# Substitutions in a minibinder against a cupin domain

The target is a cupin type-2 domain-containing protein from a Dehalococcoidia bacterium.

Target sequence: MRIIRQPDVPKEEATNRAIFFGGRVFSQGFVDSNSSKFFNMAVVSFEKGARNKFHVHSSDQILYVTDGTGIVATEDQEHIVSSGTTIHVPAGEKHWHGATGNSEFAHITITSVGSTTEIL

Starting binder sequence: QLSPAEEQAELRQLFRMYREFQARRVERYRESDITFDEAGAEALAAMSGEELALFLRLYERYGEYVQPAQ

Predicted complex (target, then binder):
């Protein structure tokens, strides 16, 4: 059993990854292939205005909003989401998400070990 | 120099090859008492020489568009 408190995990800057733009983005990893055969779990934190590009995952993704207000979008729709919201993104669904212009935004992300991300 | 349409076709080919590679890697990882890195090495070693050369060339050029989930 591993017990991990979020404040004990340093935020690592992810801003330079090709998927992000519009502001700074940070990541805190909790579960990955070093500790689980099945789950990746991290917290991703967006400064206001930061977001990712349209992409797909090869697995299902679960997002759970922990802080602030963000946008989750498909090709056809945009949704304003806030703390306490769960978003299920099926494998292969084109989407993006990020912070609004006026708020930071943070969420848990859960995917399968070996899940790929394809930036469109 | 490649056209935009040719670049898009190469990128879609990398997406397909990377998905197939990761699917085989995950299968090996879950079926065996090996690390995820070792499963990756085994999945690469199972590719033909021509398939591997193409995969590595496309990954070198377009790899930033294919990311492990975070």
């Amino acid at each position: 059993m591993r017990i991990i408190r979020q404040p004990d995990v340093p935020k690592e800057e992810a801003t330079n990854r090709a998927i992000f733009f519009g502001g700074r983005v940070f990541s805190q990893g909790f579960v990955d292939s070093n500790s689980s055969k099945f789950f990746n779990m991290a917290v991703v934190s967006f400064e206001k205005g930061a977001r990712n590009k349209f992409h797909v995952h090869s697995s299902d993704q679960i997002l759970y909003v922990t802080d602030g207000t963000g946008i989750v979008a498909t090709e056809d729709q945009e949704h304003i989401v806030s703390s306490g919201t769960t978003i299920h993104v099926p494998a292969g669904e084109k989407h993006w998400h990020g912070a609004t212009g006026n708020s930071e935004f943070a969420h848990i992300t859960i995917t399968s070990v070996g899940s790929t991300t394809e930036i469109l | 120099q490649l056209s935009p349409a040719e670049e898009q076709a190469e990128l879609r080919q990398l997406f397909r090859m990377y998905r197939e590679f990761q699917a085989r890697r995950v299968e090996r990882y879950r079926e065996s008492d090996i690390t995820f890195d070792e499963a990756g090495a085994e999945a690469l070693a199972a590719m033909s020489g021509e398939e591997l050369a193409l995969f590595l060339r496309l990954y070198e050029r377009y790899g930033e568009y294919v990311q492990p989930a975070q």

Every complex described here is a computed model, so the structures and binding outcomes are predictions, not measurements.

## Helix 1 and the binder's C-terminal end

What happens when R30E reverses a charge on helix 1?

The mutant is less likely to bind than the starting design, by the model. Binder Arg30 hydrogen-bonds to the backbone of target Lys37 and rests against target Phe38, whereas Glu30 finds no lasting partner. Hydrogen bonds from binder Gln22 and Ser32 also disappear. Glutamate is shorter and cannot donate arginine's hydrogen bond, which may explain the loss. The starting design remains the running best.

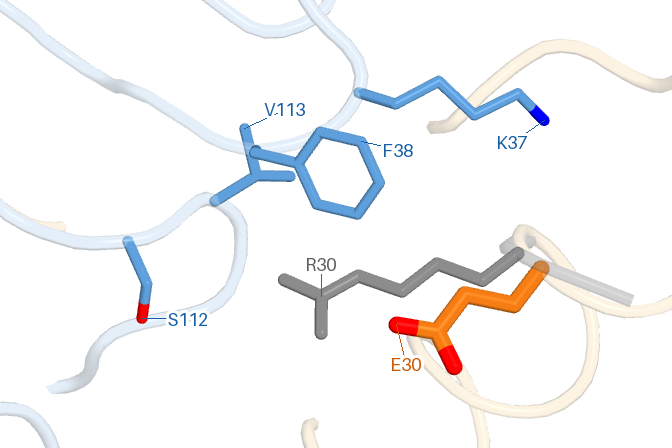
R30E near target Lys37 and Phe38, with the old side chain in gray, the new one in orange and target residues in blue. These views use one predicted model apiece and draw its polar contacts as dashes; only those that persist from model to model count as bonds in the text.

How does Y29F on helix 1 fare alongside Q70G at the tip of the tail?

The pair is expected to reduce affinity sharply. Binder Tyr29 hydrogen-bonds to the backbone of target Ser33 and lies against Lys37 and Val113, while binder Gln70 touches target Arg17 and hydrogen-bonds to Ser27. The mutant cannot be placed reliably, so its contacts are unknown. Removing the tyrosine hydroxyl and the whole glutamine side chain plausibly loosens separate anchors at once.

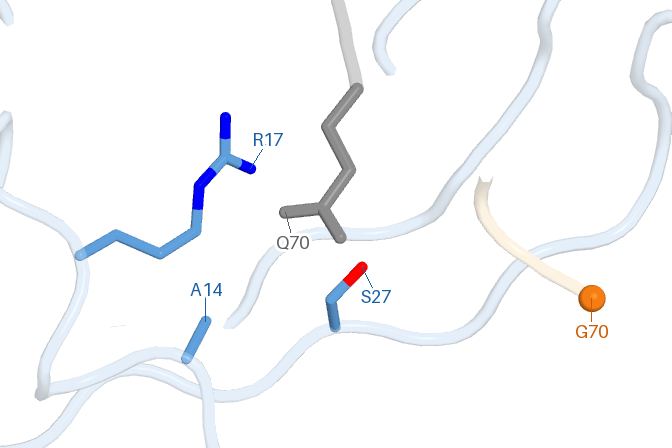
Q70G, with the mutant overlaid on the earlier design's pose, near target Ala14, Arg17 and Ser27.

What about E64F on helix 3 with Q67T in the tail?

Binding becomes less likely, by the model. Binder Phe64 touches target Ala18 just as Glu64 does, but Thr67 gives up the main-chain hydrogen bond that Gln67 makes with target Thr117. The binder shifts, also losing hydrogen bonds to the backbones of target Gly114 and Ile119. Either the bulky ring or threonine's branched side chain could disturb that alignment.

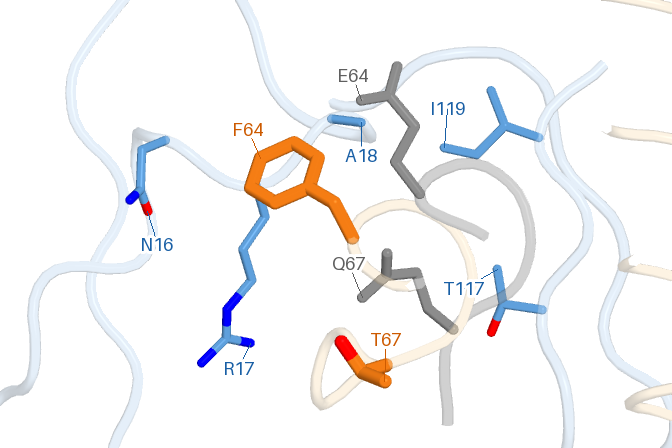
Q67T and E64F near target Ala18, Thr117 and Ile119.

## Aromatic side chains on the helices

Does Y18F on helix 1 make a difference?

Predicted affinity is essentially unchanged, and the substitution is not kept. Binder Tyr18 and Phe18 both lie against target Thr116, suggesting that the ring supplies the contact and the hydroxyl adds little.

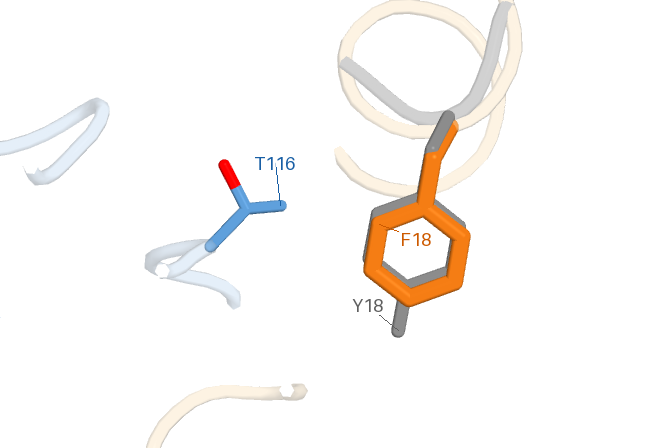
Y18F beside target Thr116.

What follows from combining F36L on helix 2 with Y65F on helix 3?

By the model, this mutant is far less likely to bind. Binder Phe36 covers target Ser33, Val113 and Gly114, and binder Tyr65 meets target Ile119 through packing and a main-chain hydrogen bond. No dependable arrangement emerges for the mutant. Leucine may fit this surface less well than a broad, flat ring, although the paired substitutions leave the cause open.

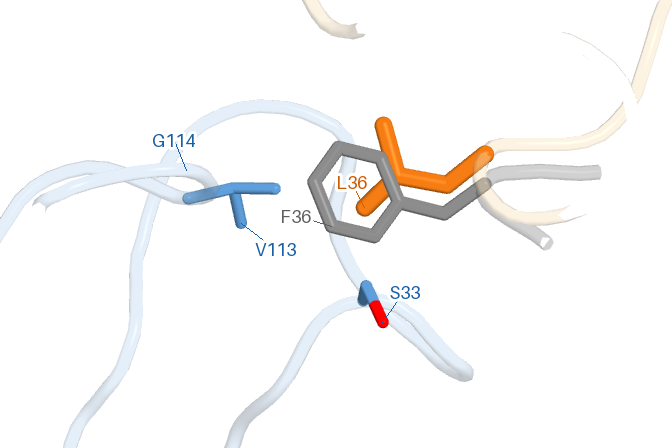
F36L, with the mutant overlaid on the earlier design's pose, near target Ser33, Val113 and Gly114.

What does adding a hydroxyl through F15Y do on helix 1?

It is expected to enhance affinity, and this mutant becomes the running best. Binder Tyr15 preserves the ring's contact with target Glu118 and adds a hydrogen bond to the backbone of Ile119, a likely source of the gain. Elsewhere, binder Arg19, Tyr65 and Ala69 gain contacts with target Ser58, Ala18 and Thr117, respectively. Binder Gln22 loses its hydrogen bond to target Gly114, while binder Phe36 and Glu64 each lose some packing.

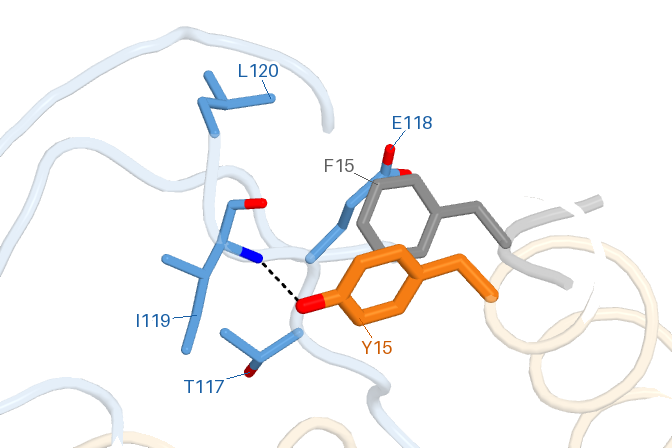
F15Y near target Thr117, Glu118, Ile119 and Leu120.

With Tyr15 carried forward, how do Y29W and R30E on helix 1 compare?

Together they are expected to reduce affinity. Binder Trp29 still lies against target Lys37 and Val113 and touches Ser33, but lacks tyrosine's hydrogen bond to the Ser33 backbone. Binder Glu30 only grazes target Lys37, without arginine's hydrogen bond or Phe38 contact. Since R30E is unfavorable alone, tryptophan's share of the loss is unclear.

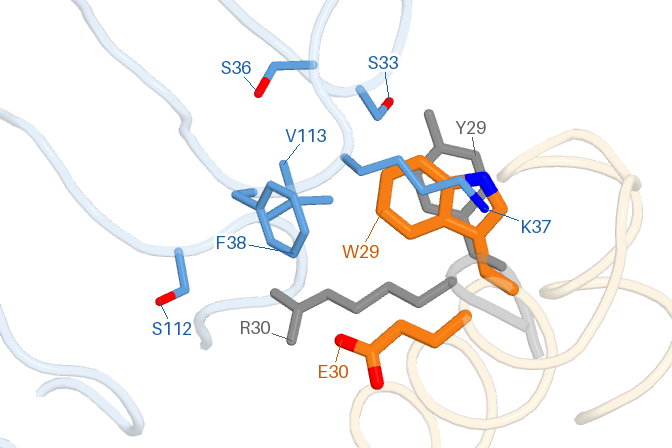
Y29W and R30E near target Ser33, Lys37, Phe38 and Val113.

## The tail and the contacts around target Ser33

What is the effect of Y65D on helix 3 plus A69V in the tail?

The model makes this mutant less likely to bind than the running best. Binder Tyr65 rests on target Ala18, which the small, charged Asp65 merely brushes. Binder Val69 meets target Arg17 and Phe20 in place of alanine's partners, Ile19 and Thr117. Lost ring packing or a rearranged tail may outweigh a new hydrogen bond from the binder's Gln67 backbone to target Arg17.

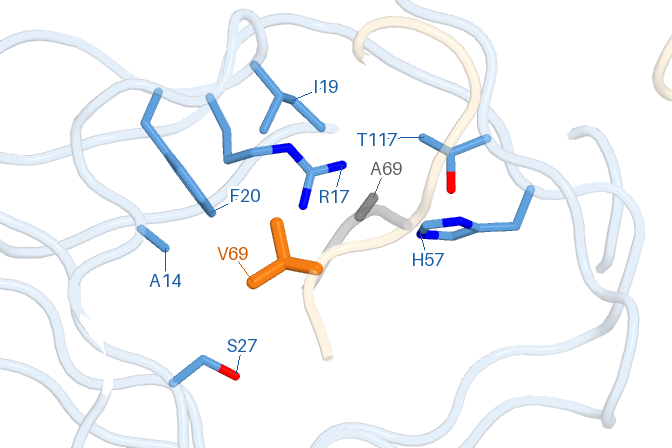
A69V near target Arg17, Ile19, Phe20 and Thr117.

How does the binder respond to Y29E on helix 1 and P68E in the tail?

A large reduction in affinity is expected. In the running best, Tyr29 engages target Ser33, Lys37 and Val113, and the backbone of binder Pro68 hydrogen-bonds to target Arg17. The mutant has no trustworthy placement to compare. Glutamate cannot replace tyrosine as a donor to a backbone carbonyl, and removing proline may also make the tail floppier.

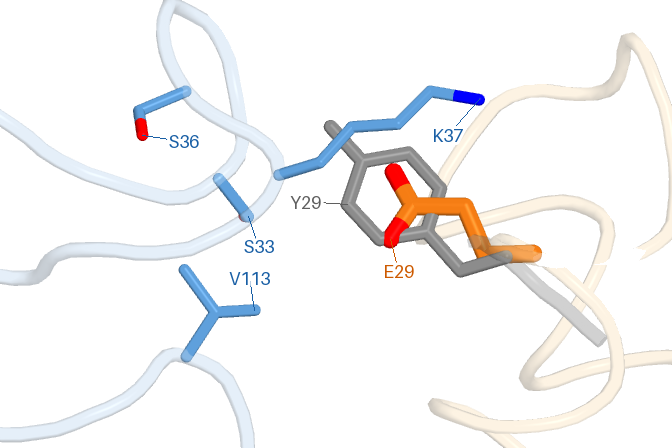
Y29E near target Ser33, Ser36, Lys37 and Val113.

What if V26I on helix 1 accompanies F36L on helix 2?

Binding is much less likely, by the model. Binder Val26 sits against target Gly114 and binder Phe36 against target Ser33 and Val113, but the mutant's position is too uncertain to assign contacts. Both mutants with Leu36 fare very poorly, which suggests that the ring matters, though neither tests it alone.

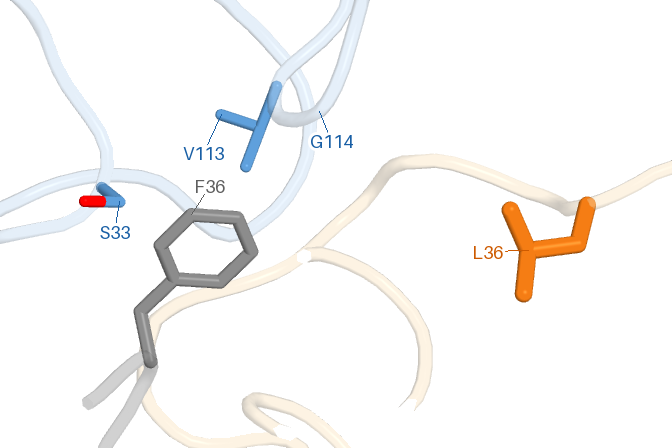
F36L near target Ser33, Val113 and Gly114, with the mutant superimposed on the earlier design's pose.

## Around the tip of the tail

Where do Y65F on helix 3 and Q70H at the tip leave the design?

It is about as likely to bind as before, by the model, and neither substitution is kept. Binder Phe65 retains tyrosine's contact with target Ala18. Binder Gln70 lies against target Val44 in the running best, while His70 only skims Val44, Gln61 and Thr109. The Tyr65 hydroxyl seems dispensable here, pointing toward leucine as the problem in the earlier F36L and Y65F pair.

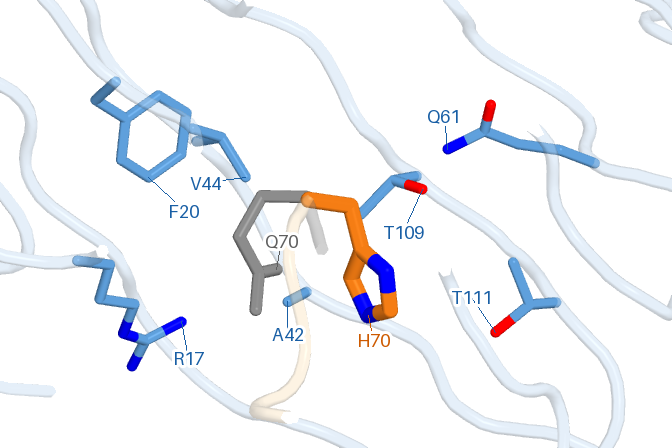
Q70H near target Val44, Gln61 and Thr109.

Do the neighboring tail substitutions A69L and Q70N change the picture?

They are expected to leave affinity about the same, so the running best stands. Binder Leu69 trades alanine's packing against target Ile19 and Thr117 for glancing contacts with Arg17, Ile19 and Phe20. Binder Asn70 leaves target Val44 and just reaches Thr109. These thinner contacts do not explain why the prediction holds steady.

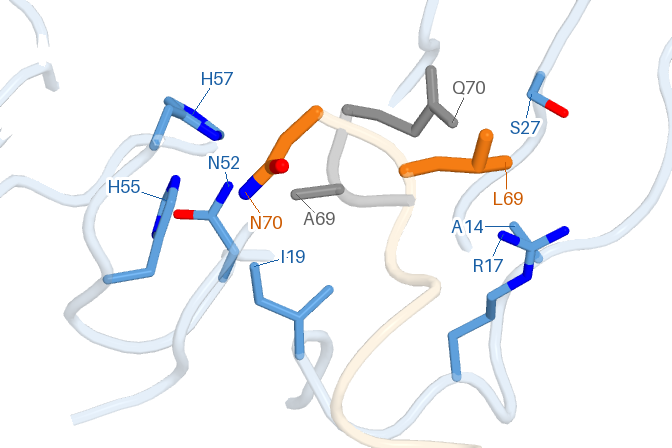
Q70N and A69L near target Ala14, Arg17, Ile19 and Ser27.

What comes of pairing V26I on helix 1 with A69R in the tail?

This combination is expected to reduce affinity greatly. Binder Ile26 contacts target Val113 instead of Gly114. Binder Arg69 loses alanine's contacts with target Ile19 and Thr117 and only brushes Arg17. A long, positive side chain may be ill suited beside that arginine, but both mutants with Ile26 show large losses, so either substitution could be responsible.

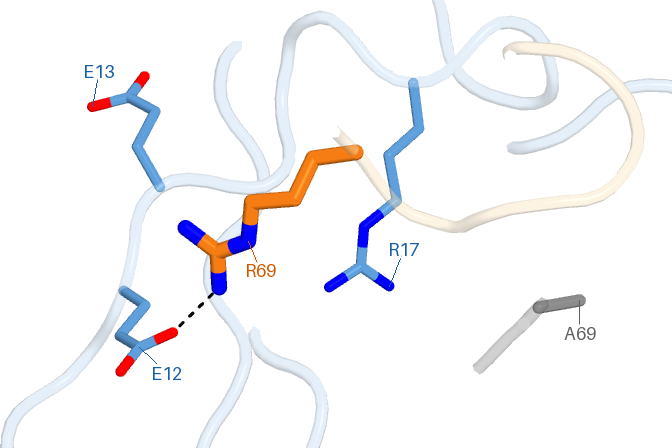
A69R, with the old binder overlaid on the new pose, near target Glu12, Glu13 and Arg17.

## Helices 1 and 2 and the terminal residue

How do Y15F and R30L behave together on helix 1?

The mutant is less likely to bind, by the model. Binder Phe15 keeps its contact with target Glu118 but loses the hydrogen bond to Ile119, and several other contacts revert to their starting pattern. Binder Leu30 lies against target Lys37 and Phe38 without arginine's hydrogen bond. Undoing F15Y probably contributes, leaving leucine's own effect uncertain.

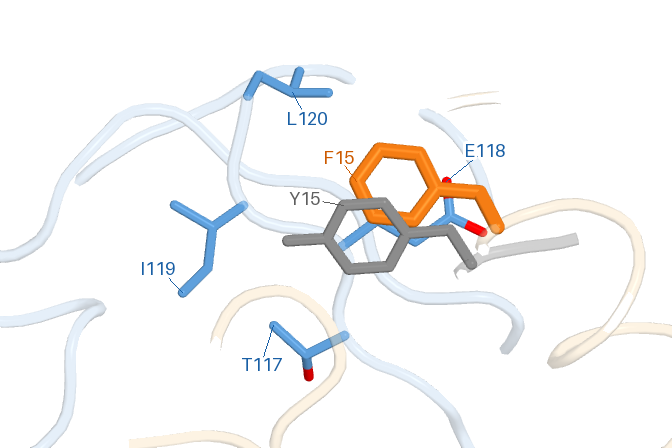
Y15F near target Thr117, Glu118, Ile119 and Leu120.

What happens with F36Y on helix 2 and Q70L at the tip?

The pair is expected to enhance affinity, and both substitutions join Tyr15 in the running best. Binder Tyr36 keeps the ring's contacts with target Ser33 and Val113. Where Gln70 touches only target Val44, Leu70 also nestles against Arg17, Phe20 and Ser27, and its backbone hydrogen-bonds to target Gln61. Binder Val26 and Gln67 gain contacts too. A nonpolar side chain seems to suit this partly hydrophobic pocket, though Tyr36 may also contribute.

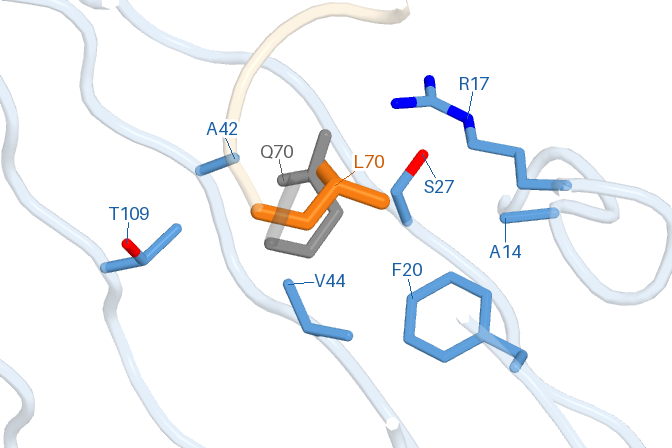
Q70L near target Arg17, Phe20, Ser27 and Val44.

What about Y29R on helix 1 together with L70Y at the tip?

This mutant is more likely to bind, by the model, and becomes the running best. Binder Arg29 gives up tyrosine's packing against target Ser33 and Val113, but stays against Lys37, keeps the hydrogen bond to the Ser33 backbone and adds one to that of Ser36.

Like leucine, binder Tyr70 touches target Phe20 and Val44. It leaves target Ser27, reaches Ala14 and Ile19 and hydrogen-bonds to Arg17, while its backbone bonds to His97 as well as Gln61. These gains apparently outweigh the hydrogen bonds lost by binder Arg30, Ser32 and Pro68, although neither substitution can be credited alone.

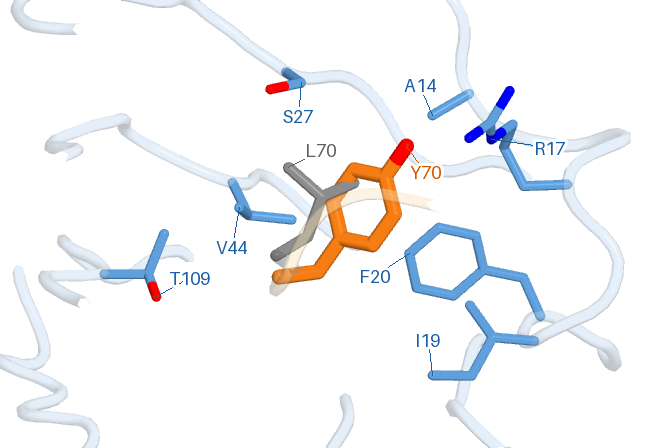
L70Y near target Ala14, Arg17, Ile19, Phe20 and Val44.

## The whole interface

Which design is best overall?

The mutant carrying F15Y, Y29R, F36Y and Q70Y relative to the start is far more likely to bind than the starting design, by the model, and its interface is predicted with confidence.

Its sequence: QLSPAEEQAELRQLYRMYREFQARRVERRRESDITYDEAGAEALAAMSGEELALFLRLYERYGEYVQPAY

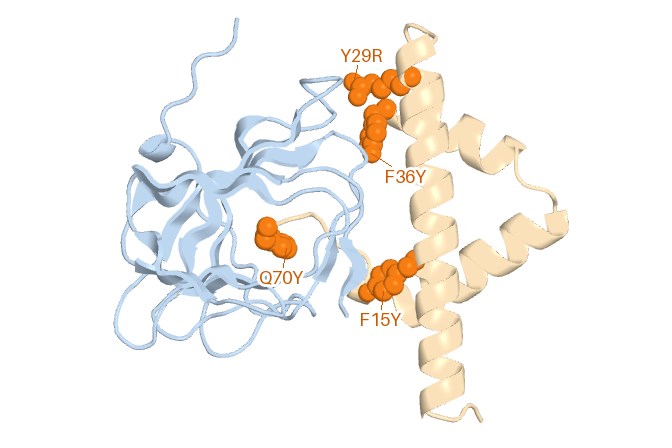
The final complex, with the target in pale blue, the binder in pale orange and side chains that differ from the start as orange spheres.

What does this target want from a binder?

The predictions favor side chains that combine packing with hydrogen bonds, often to the target's backbone. At binder position 15, they prefer tyrosine, which lies on target Glu118 and bonds to Ile119. Position 29 appears to need a donor that reaches target Ser33, as tyrosine and arginine do. At position 70, the favored designs have leucine or, in the best, tyrosine against target Phe20 and Val44.

Phenylalanine and tyrosine both appear acceptable at binder position 36, against target Ser33 and Val113, and at positions 18 and 65, against target Thr116 and Ala18. The best design also retains its own Val26, Arg30, Gln67, Pro68 and Ala69.

The predictions disfavor Glu30 in the binder. With less certainty, because these substitutions come in pairs, they also argue against Ile26, Leu36, Asp65, Arg69 and Gly70, and against phenylalanine or glutamate at position 29.